The target was an HTH arsR-type domain-containing protein from Paenibacillaceae.

Target sequence: MKVLYHPERDDIQLSSVLYALSDPIRLSVVAEMRRSGERPCNYFEVPIAKSTLSHHIRTLREAGVITTRIQGTQRFISVREEDLEARFPGLLNSILEAYEKTQSQEQCAESE

Starting nanobody sequence: QVQLQESGGGLVQAGGSLRLSCAVSGSTYGITSMDWYRQAPGKQRELVASLKFFKRTEYADSVKGRFTITRDNAKNTVYLQMNSLKPEDTAVYYCHARTFSGRRGFETEDYWGQGTQVTVSS

Co-folded model of the target and the binder:
């Protein structure tokens, strides 16, 4: 099985992290990863088009937001929390907190 | 941008089964849910089943245990398996997709199919 690219902690770039998190699907996946902990990739399936999920996972991995652990034929993914916190203290927490606040307000505010 | 085409409706005896299909074409990027709604004559359109992120499914109380929403990603198709059909299930069934849209992809849009008639005779 091929070794997957993951940037070393010190090579994680702010712009790459921000780009990877600027997509609503990727943001939703990362938020769920934080809540659920490490899960097999297929746990994070979107409603349609499996190939779309693979692209999102690759984008997050190559930016240094997530890591993939290979066990047999399965791939498990999780957030690189320690590395991201070491590189950018507070960044991921702030982004996800803002994201979750937006989700709560949208559900309440869309009744009009 | 997203196009939805339902099929599989028809006339069926009470207690019977039908499987509805919704073929999804166009841009599937950004779809956050795939849903089935129904509308009986003189009634408001109601949610029947929803397939959301992370394998989450939701069902109207009236169909729980009888209806199942599934998908086939290879065919870009979502299904509604309807078992133990009752006359009150008679309605036009609509496939629905919610997407992120807009310049940055954080606004939402809704897309609907044309509907397929399901008639359950007693």
């Amino acid at each position: 099985m091929k070794v997957l690219y993951h940037p070393e902690r010190d090579d994680i770039q702010l712009s790459s992290v921000l780009y990877a998190l600027s997509d609503p699907i990727r943001l939703s996946v990362v938020a769920e990863m934080r809540r659920s902990g490490e899960r097999p990739c297929n746990y994070f399936e979107v409603p349609i088009a499996k190939s779309t999920l693979s692209h999102h996972i690759r984008t997050l991995r190559e930016a240094g937001v997530i890591t993939t652990r290979i066990q047999g034929t399965q791939r498990f993914i999780s957030v690189r929390e320690e590395d991201l916190e070491a590189r950018f203290p507070g960044l991921l927490n702030s982004i996800l907190e803002a994201y979750e606040k937006t989700q709560s307000q949208e559900q309440c505010a869309e009744s009009e | 941008q997203v196009q939805l085409q339902e099929s599989g409706g028809g006339l069926v005896q009470a207690g019977g089964s039908l499987r509805l299909s919704c073929a999804v074409s166009g841009s599937t990027y950004g779809i956050t849910s795939m849903d089935w709604y129904r509308q009986a004559p003189g009634k408001q359109r109601e949610l029947v089943a929803s397939l959301k992120f992370f394998k989450r499914t939701e069902y109207a109380d009236s169909v729980k245990g009888r209806f199942t929403i599934t998908r086939d990603n290879a065919k870009n198709t979502v299904y509604l398996q309807m078992n133990s059909l009752k006359p009150e299930d008679t309605a036009v069934y609509y496939c629905h997709a919610r997407t992120f849209s807009g310049r940055r992809g954080f606004e939402t849009e809704d897309y609907w199919g044309q509907g397929t008639q399901v008639t359950v005779s007693s």

All structures and binding effects described here were computed, not measured.

## Variant 1: F100→H/F106→Q

In the starting nanobody, the first reference, CDR3 residue F100 rested on target P24 and I25, and F106 on target S22, P24 and L27. Making both polar was predicted to weaken binding, and the reference was kept. The variant could not be placed reliably on the target. Histidine and glutamine probably suited this largely nonpolar patch less well, though their effects were not separated.

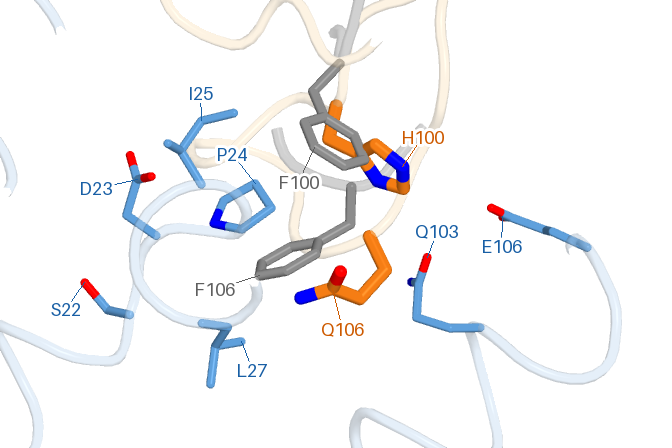
F100→H and F106→Q are shown with old side chains in gray, new ones in orange, and target residues, including P24, I25 and L27, in blue. Throughout, dashed lines are the polar contacts of just the one model drawn; a bond that most other predictions lack is treated as absent in the text.

## Variant 2: F54→L

F54 in CDR2 lay against target S28, V29, E32 and F44, and its backbone hydrogen-bonded to that of target E45. With leucine, the nanobody was less likely to bind, by the model, so the mutation was dropped. No dependable binding geometry emerged. In this reference, the smaller side chain may have left part of the ring's space unfilled.

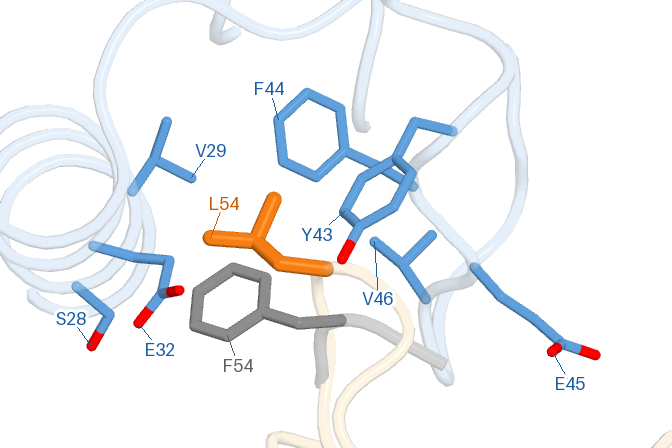
F54→L is shown with target S28, V29, E32 and F44.

## Variant 3: G30→L

G30 in CDR1 only grazed target I25. Leucine was expected to hurt binding and was not kept. The variant's position on the target was uncertain, but the loop may have needed glycine's flexibility or lacked room for a side chain.

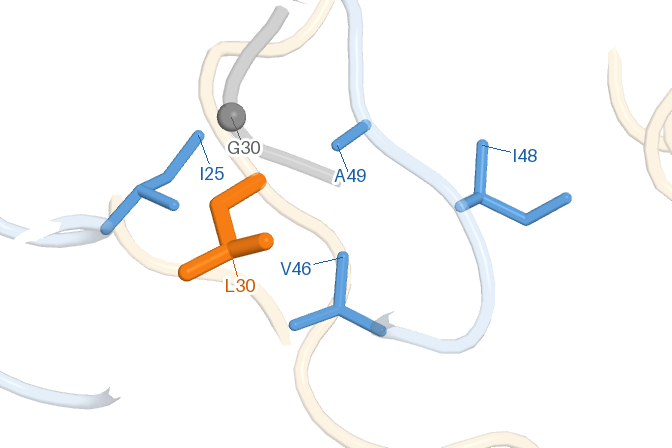
G30→L appears beside target I25, V46 and I48.

## Variant 4: Y29→E/I31→P/F53→D

In CDR1, Y29 hydrogen-bonded to target D23 and leaned on target T52 and H56, while I31 touched target I48. F53 in CDR2 met target S28, V46 and P47. The modelled interaction got weaker, and the reference stood. With no trustworthy complex, the cause remained open: the new charges may have been poorly accommodated where rings had sat, or proline may have distorted CDR1.

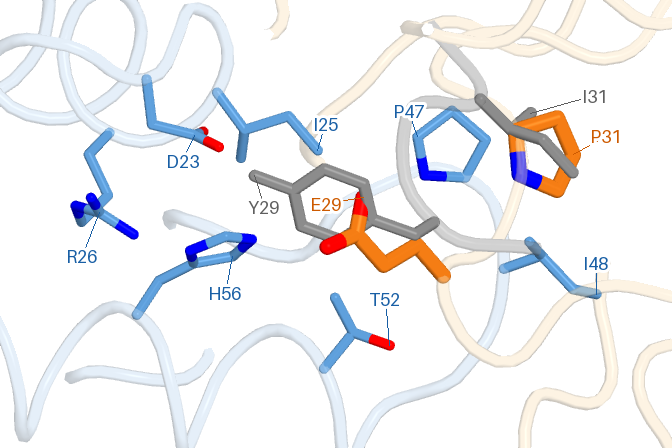
Y29→E and I31→P, overlaid on the reference's pose, are shown near target D23, I48, T52 and H56.

## Variant 5: Y29→E/F100→I

This pair replaced binder Y29, which contacted target D23, T52 and H56, and binder F100, which covered target P24 and I25. It was predicted to impair binding and was discarded. The binding mode was unresolved. Glutamate may have been repelled by target D23, and isoleucine may have covered less surface than the ring.

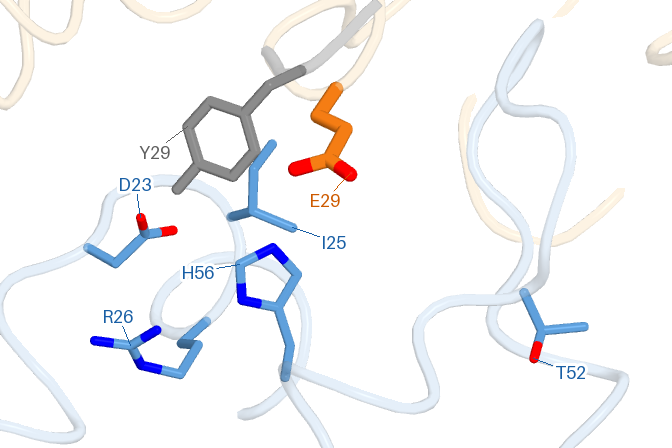
Y29→E is drawn with target D23, R26, T52 and H56.

## Variant 6: T28→R/F54→Y

T28 in CDR1 touched target I48, and F54 in CDR2 sat among target S28, V29, E32 and F44. The mutations were expected to hurt binding, and neither was retained. The variant had no convincing placement. Both changes brought polar groups toward nonpolar target side chains, so either could have been responsible.

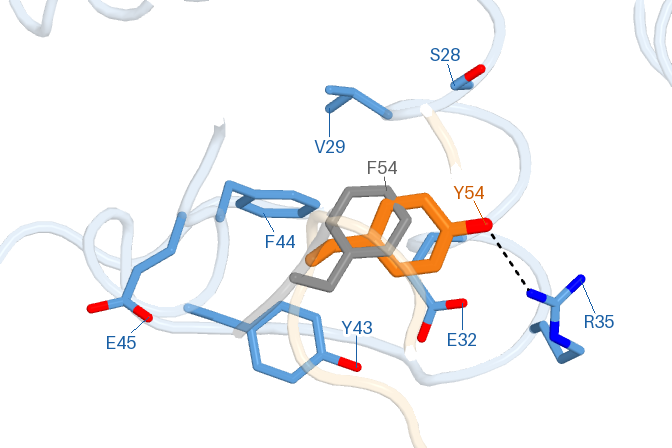
F54→Y is shown among target V29, E32, R35 and F44.

## Variant 7: R103→G

R103 in CDR3 had no consistent contact with the target. Glycine was predicted to improve binding, and this variant became the reference.

The nanobody shifted on the target. Binder Y29 gained a hydrogen bond to target H56, binder F54 traded target S28 for V46, and binder K55 settled against target E45. Framework R71 lost its salt bridge to target E45 and its hydrogen bond to the target V46 backbone. The glycine made no lasting contact itself, so its effect was probably indirect, perhaps through a more flexible CDR3.

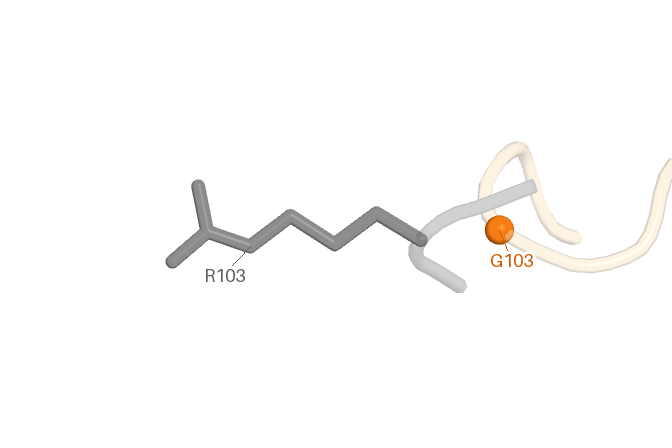
R103→G is shown with no target residue near enough to draw.

## Variant 8: K55→S/F100→P

K55 in CDR2 formed a salt bridge with target E45, and F100 in CDR3 still covered target P24 and I25. The modelled interaction got much weaker, leaving the reference unchanged. No reliable complex was obtained. Serine could not supply the charge pair, and proline may have both uncovered the nonpolar patch and bent the loop.

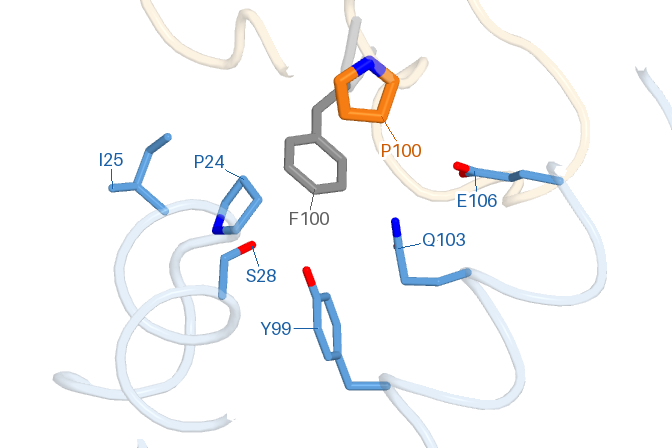
F100→P appears with target P24, I25, S28 and Y99.

## Variant 9: R56→W/F100→Y

R56 in CDR2 paired with the negative charge of target E32, although it also lay near the positive target R35. Binder F100 rested on target P24 and I25. The variant was far less likely to bind, by the model, and was set aside. Its orientation was uncertain. Losing the salt bridge, adding tryptophan's bulk or burying tyrosine's hydroxyl could each have contributed.

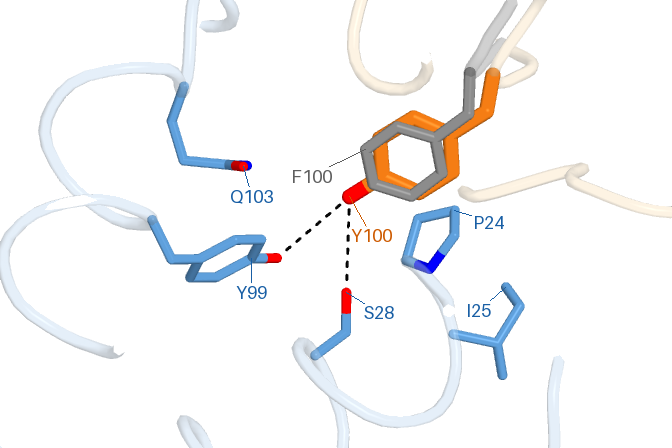
F100→Y is drawn near target P24, I25, Y99 and Q103.

## Variant 10: Y29→G/F106→I

Binder Y29 now hydrogen-bonded to target D23 and H56 and touched target I25 and I48. Binder F106 spanned target S22, D23, P24, L27 and Y99. The pair was predicted to weaken binding and was not carried forward. New contacts could not be assigned with confidence. Glycine offered nothing to replace the tyrosine's interactions, a plausible cost, while isoleucine's share remained unknown.

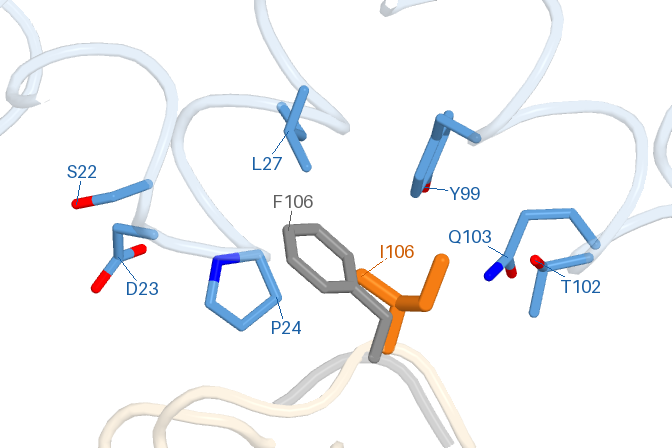
F106→I is shown with target S22, P24, L27 and Y99.

## Variant 11: F53→V/G105→A/F106→Y

F53 in CDR2 contacted target I25, S28, V46 and P47. In CDR3, G105 just brushed target P24, and F106 occupied the patch around target P24, L27 and Y99. The combination was expected to hurt binding greatly, so the reference stayed. No clear binding mode emerged. Valine may have been too short, or the added methyl and hydroxyl may have crowded CDR3 against the target.

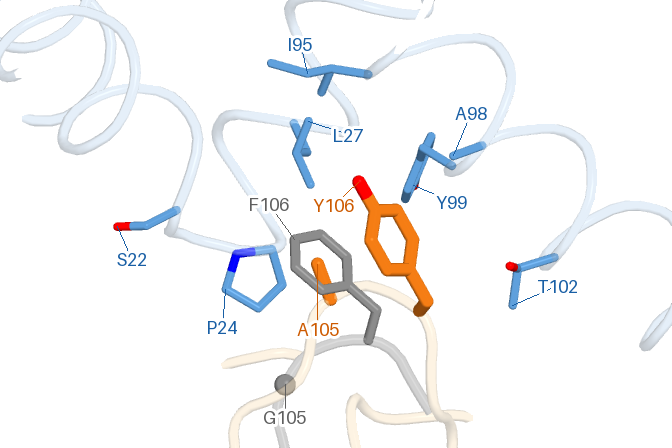
G105→A and F106→Y appear beside target P24, L27 and Y99.

## Variant 12: M34→I/F53→L/F54→I

M34 in CDR1 had no stable target contact. Binder F53 lay on target I25, S28, V46 and P47, and binder F54 on target V29, E32, F44 and V46, with a backbone hydrogen bond to target E45. Together the mutations were predicted to strengthen binding, and all three entered the reference.

The nanobody moved again. Binder L53 met target I25, V29 and V46 and took over the backbone bond to target E45. Binder I54 lay against target E32, Y43 and F44, while binder K55 stopped leaning on target E45 and paired its backbone with that of target Y43. In CDR1, I34 reached target I48 and I31 gained target P47 and I48, though Y29 let go of target I25 and lost its hydrogen bond to target H56.

Slimmer side chains may have let CDR2 align more closely with the target backbone. Since F54→L alone had been unfavorable, the gain probably depended on isoleucine's shape or the accompanying mutations.

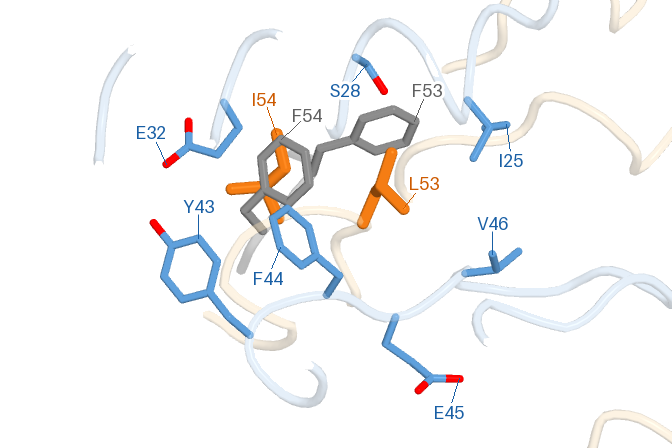
F53→L and F54→I are shown with target I25, E32, Y43, F44, E45 and V46.

## Variant 13: K55→R

Binder K55 lay along target Y43, their backbones joined by a hydrogen bond. Arginine was predicted to impair binding, so lysine stayed. Arginine kept those contacts and added a salt bridge to target E45, and binder T28 gained target I48. However, binder L53 lost target V29, and binder E107 lost target T102. These losses may have outweighed the charge pair, as exposed salt bridges often contribute little.

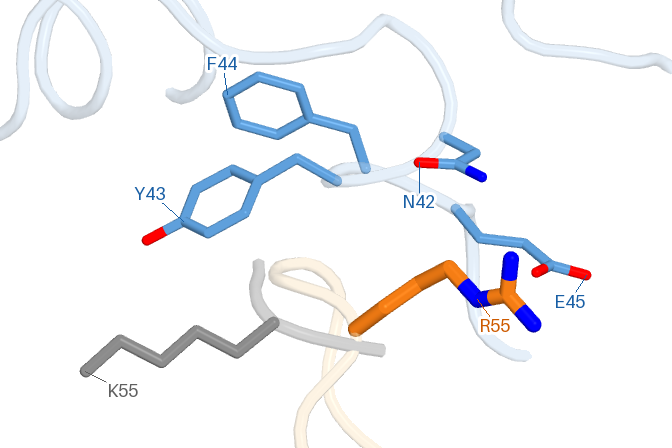
K55→R is drawn alongside target N42, Y43, F44 and E45.

## Variant 14: Y29→L/S33→Q

In CDR1, Y29 hydrogen-bonded to target D23 and rested against target D23 and H56, while S33 only skimmed target P47. The modelled interaction got far weaker, and both mutations were dropped.

Binder L29 scarcely reached target I25, and binder Q33 remained marginal at target P47. Binder I34 and R71 gained contact with that proline, but binder F106 lost target D23 and binder E107 lost target T102. Leucine's inability to form side-chain hydrogen bonds was a likely cause, although it was not tested alone.

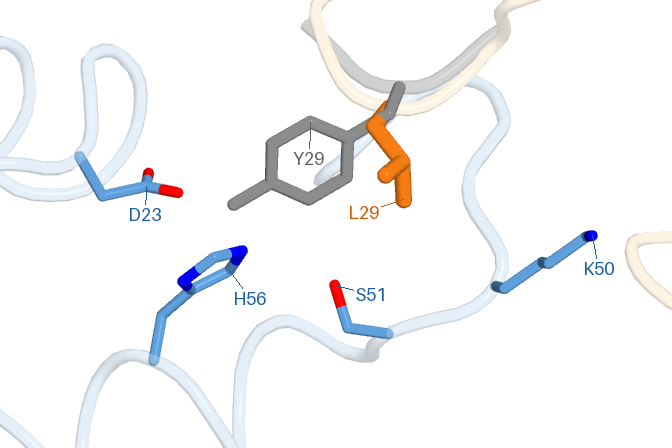
Y29→L appears with target D23, K50, S51 and H56.

## Variant 15: Y29→D/F106→L

Binder Y29 engaged target D23 and H56. Binder F106 covered target S22, D23, P24, L27 and Y99, with a backbone hydrogen bond to target Q103. This variant was more likely to bind, by the model, and became the reference.

Binder D29 found new partners, hydrogen-bonding to the backbone of target K50 and S51. Binder L106 retained target P24, L27 and Y99 and the bond to target Q103. Target I48 exchanged binder I31 and I34 for T28 and V78, while binder R71 gained target P47 and binder E107 lost target T102.

Aspartate's short carboxylate readily accepts hydrogen bonds from backbone amides, which may have anchored CDR1 while leucine preserved the main nonpolar contacts. The earlier Y29→E variants had a longer side chain, other accompanying mutations and a different reference.

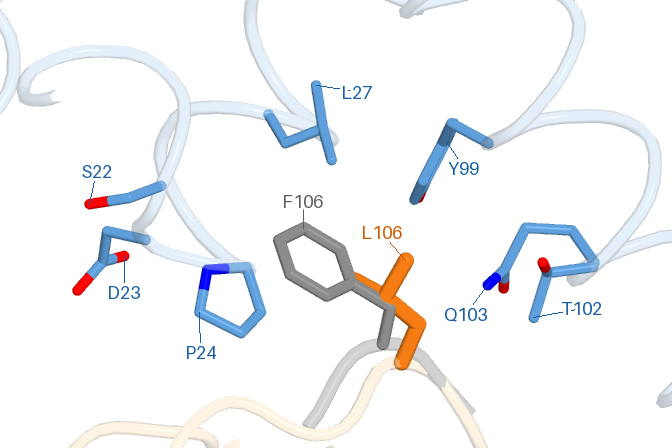
F106→L is shown near target P24, L27, Y99 and Q103.

## Variant 16: L53→W/T108→E

L53 in CDR2 nestled among target I25, V29 and V46, its backbone bonded to that of target E45. T108 in CDR3 hydrogen-bonded to target E106. The pair was predicted to weaken binding sharply and was not kept. The complex could not be modelled reliably. Tryptophan may have been too large for the site, and the new glutamate may have been repelled by target E106.

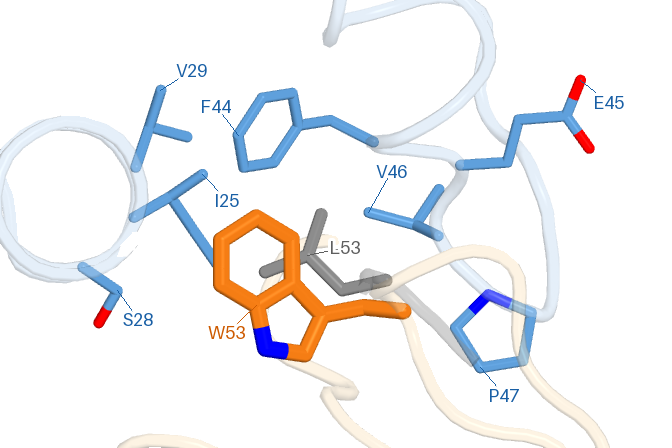
L53→W is drawn among target I25, V29, E45 and V46.

## Variant 17: L51→F/D110→T

L51 in CDR2 touched target P47, whereas D110 in CDR3 made no persistent target contact. The mutations were expected to help binding, and both joined the reference. Binder F51 lay across target E45 as well as P47, binder R71 no longer leaned on that proline, and binder T110 remained without a regular partner. The broader ring may have covered this loop better, though removing a negative charge from CDR3, which faced acidic target residues, could also have mattered.

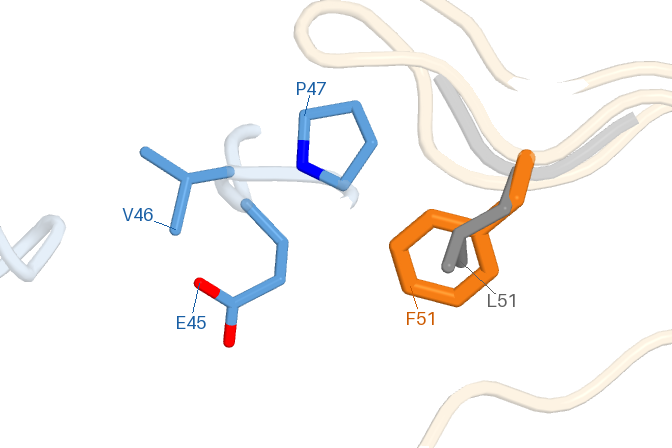
L51→F appears against target E45, V46 and P47.

## The final design

Variant 17 was the best design overall and was far more likely to bind than the starting nanobody, by the model. It carried Y29→D/M34→I/L51→F/F53→L/F54→I/R103→G/F106→L/D110→T, and its interface was predicted with confidence.

Final sequence: QVQLQESGGGLVQAGGSLRLSCAVSGSTDGITSIDWYRQAPGKQRELVASFKLIKRTEYADSVKGRFTITRDNAKNTVYLQMNSLKPEDTAVYYCHARTFSGGRGLETETYWGQGTQVTVSS

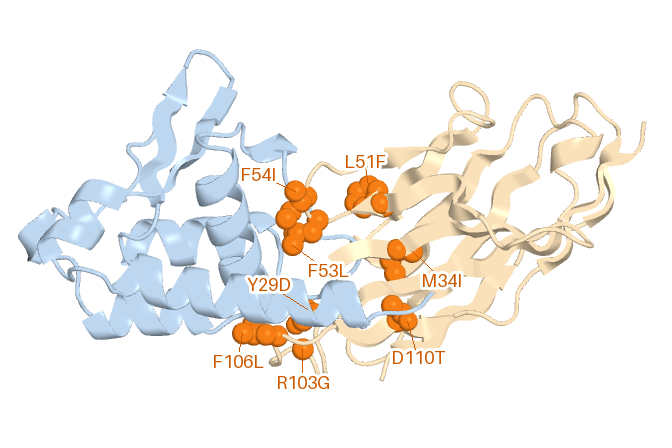
The whole final complex is shown with the target in pale blue, the binder in pale orange and the mutated side chains as orange spheres.

## What the predictions favored

Along target N42 to P47, the predictions favored a closely fitted CDR2, with backbone hydrogen bonds from binder positions 53 and 55 to target E45 and Y43. The preferred combination had an aromatic ring at binder 51, medium aliphatic side chains at 53 and 54, and lysine rather than arginine at 55.

The patch formed by target P24, I25, L27 and Y99 was best served by nonpolar CDR3 residues, phenylalanine at 100 and leucine or phenylalanine at 106, with glycine nearby at binder 103. Beside it, binder R98 paired with target E110, and binder T108 hydrogen-bonded to target E106 and E110.

Binder position 29 fared best with a hydrogen-bonding side chain, ultimately aspartate against the backbone of target K50 and S51. Target I48 was enclosed by binder V24, T28, N76 and V78, and framework R71 supplied a positive partner for target E45.

Most mutations were tested in groups, so individual preferences remained tentative. With that limit, the predictions favored keeping binder F100 and G30, and avoiding a polar side chain at binder 106, glycine or leucine at 29, a short, charged or very bulky residue at 53, and a negative charge at 108.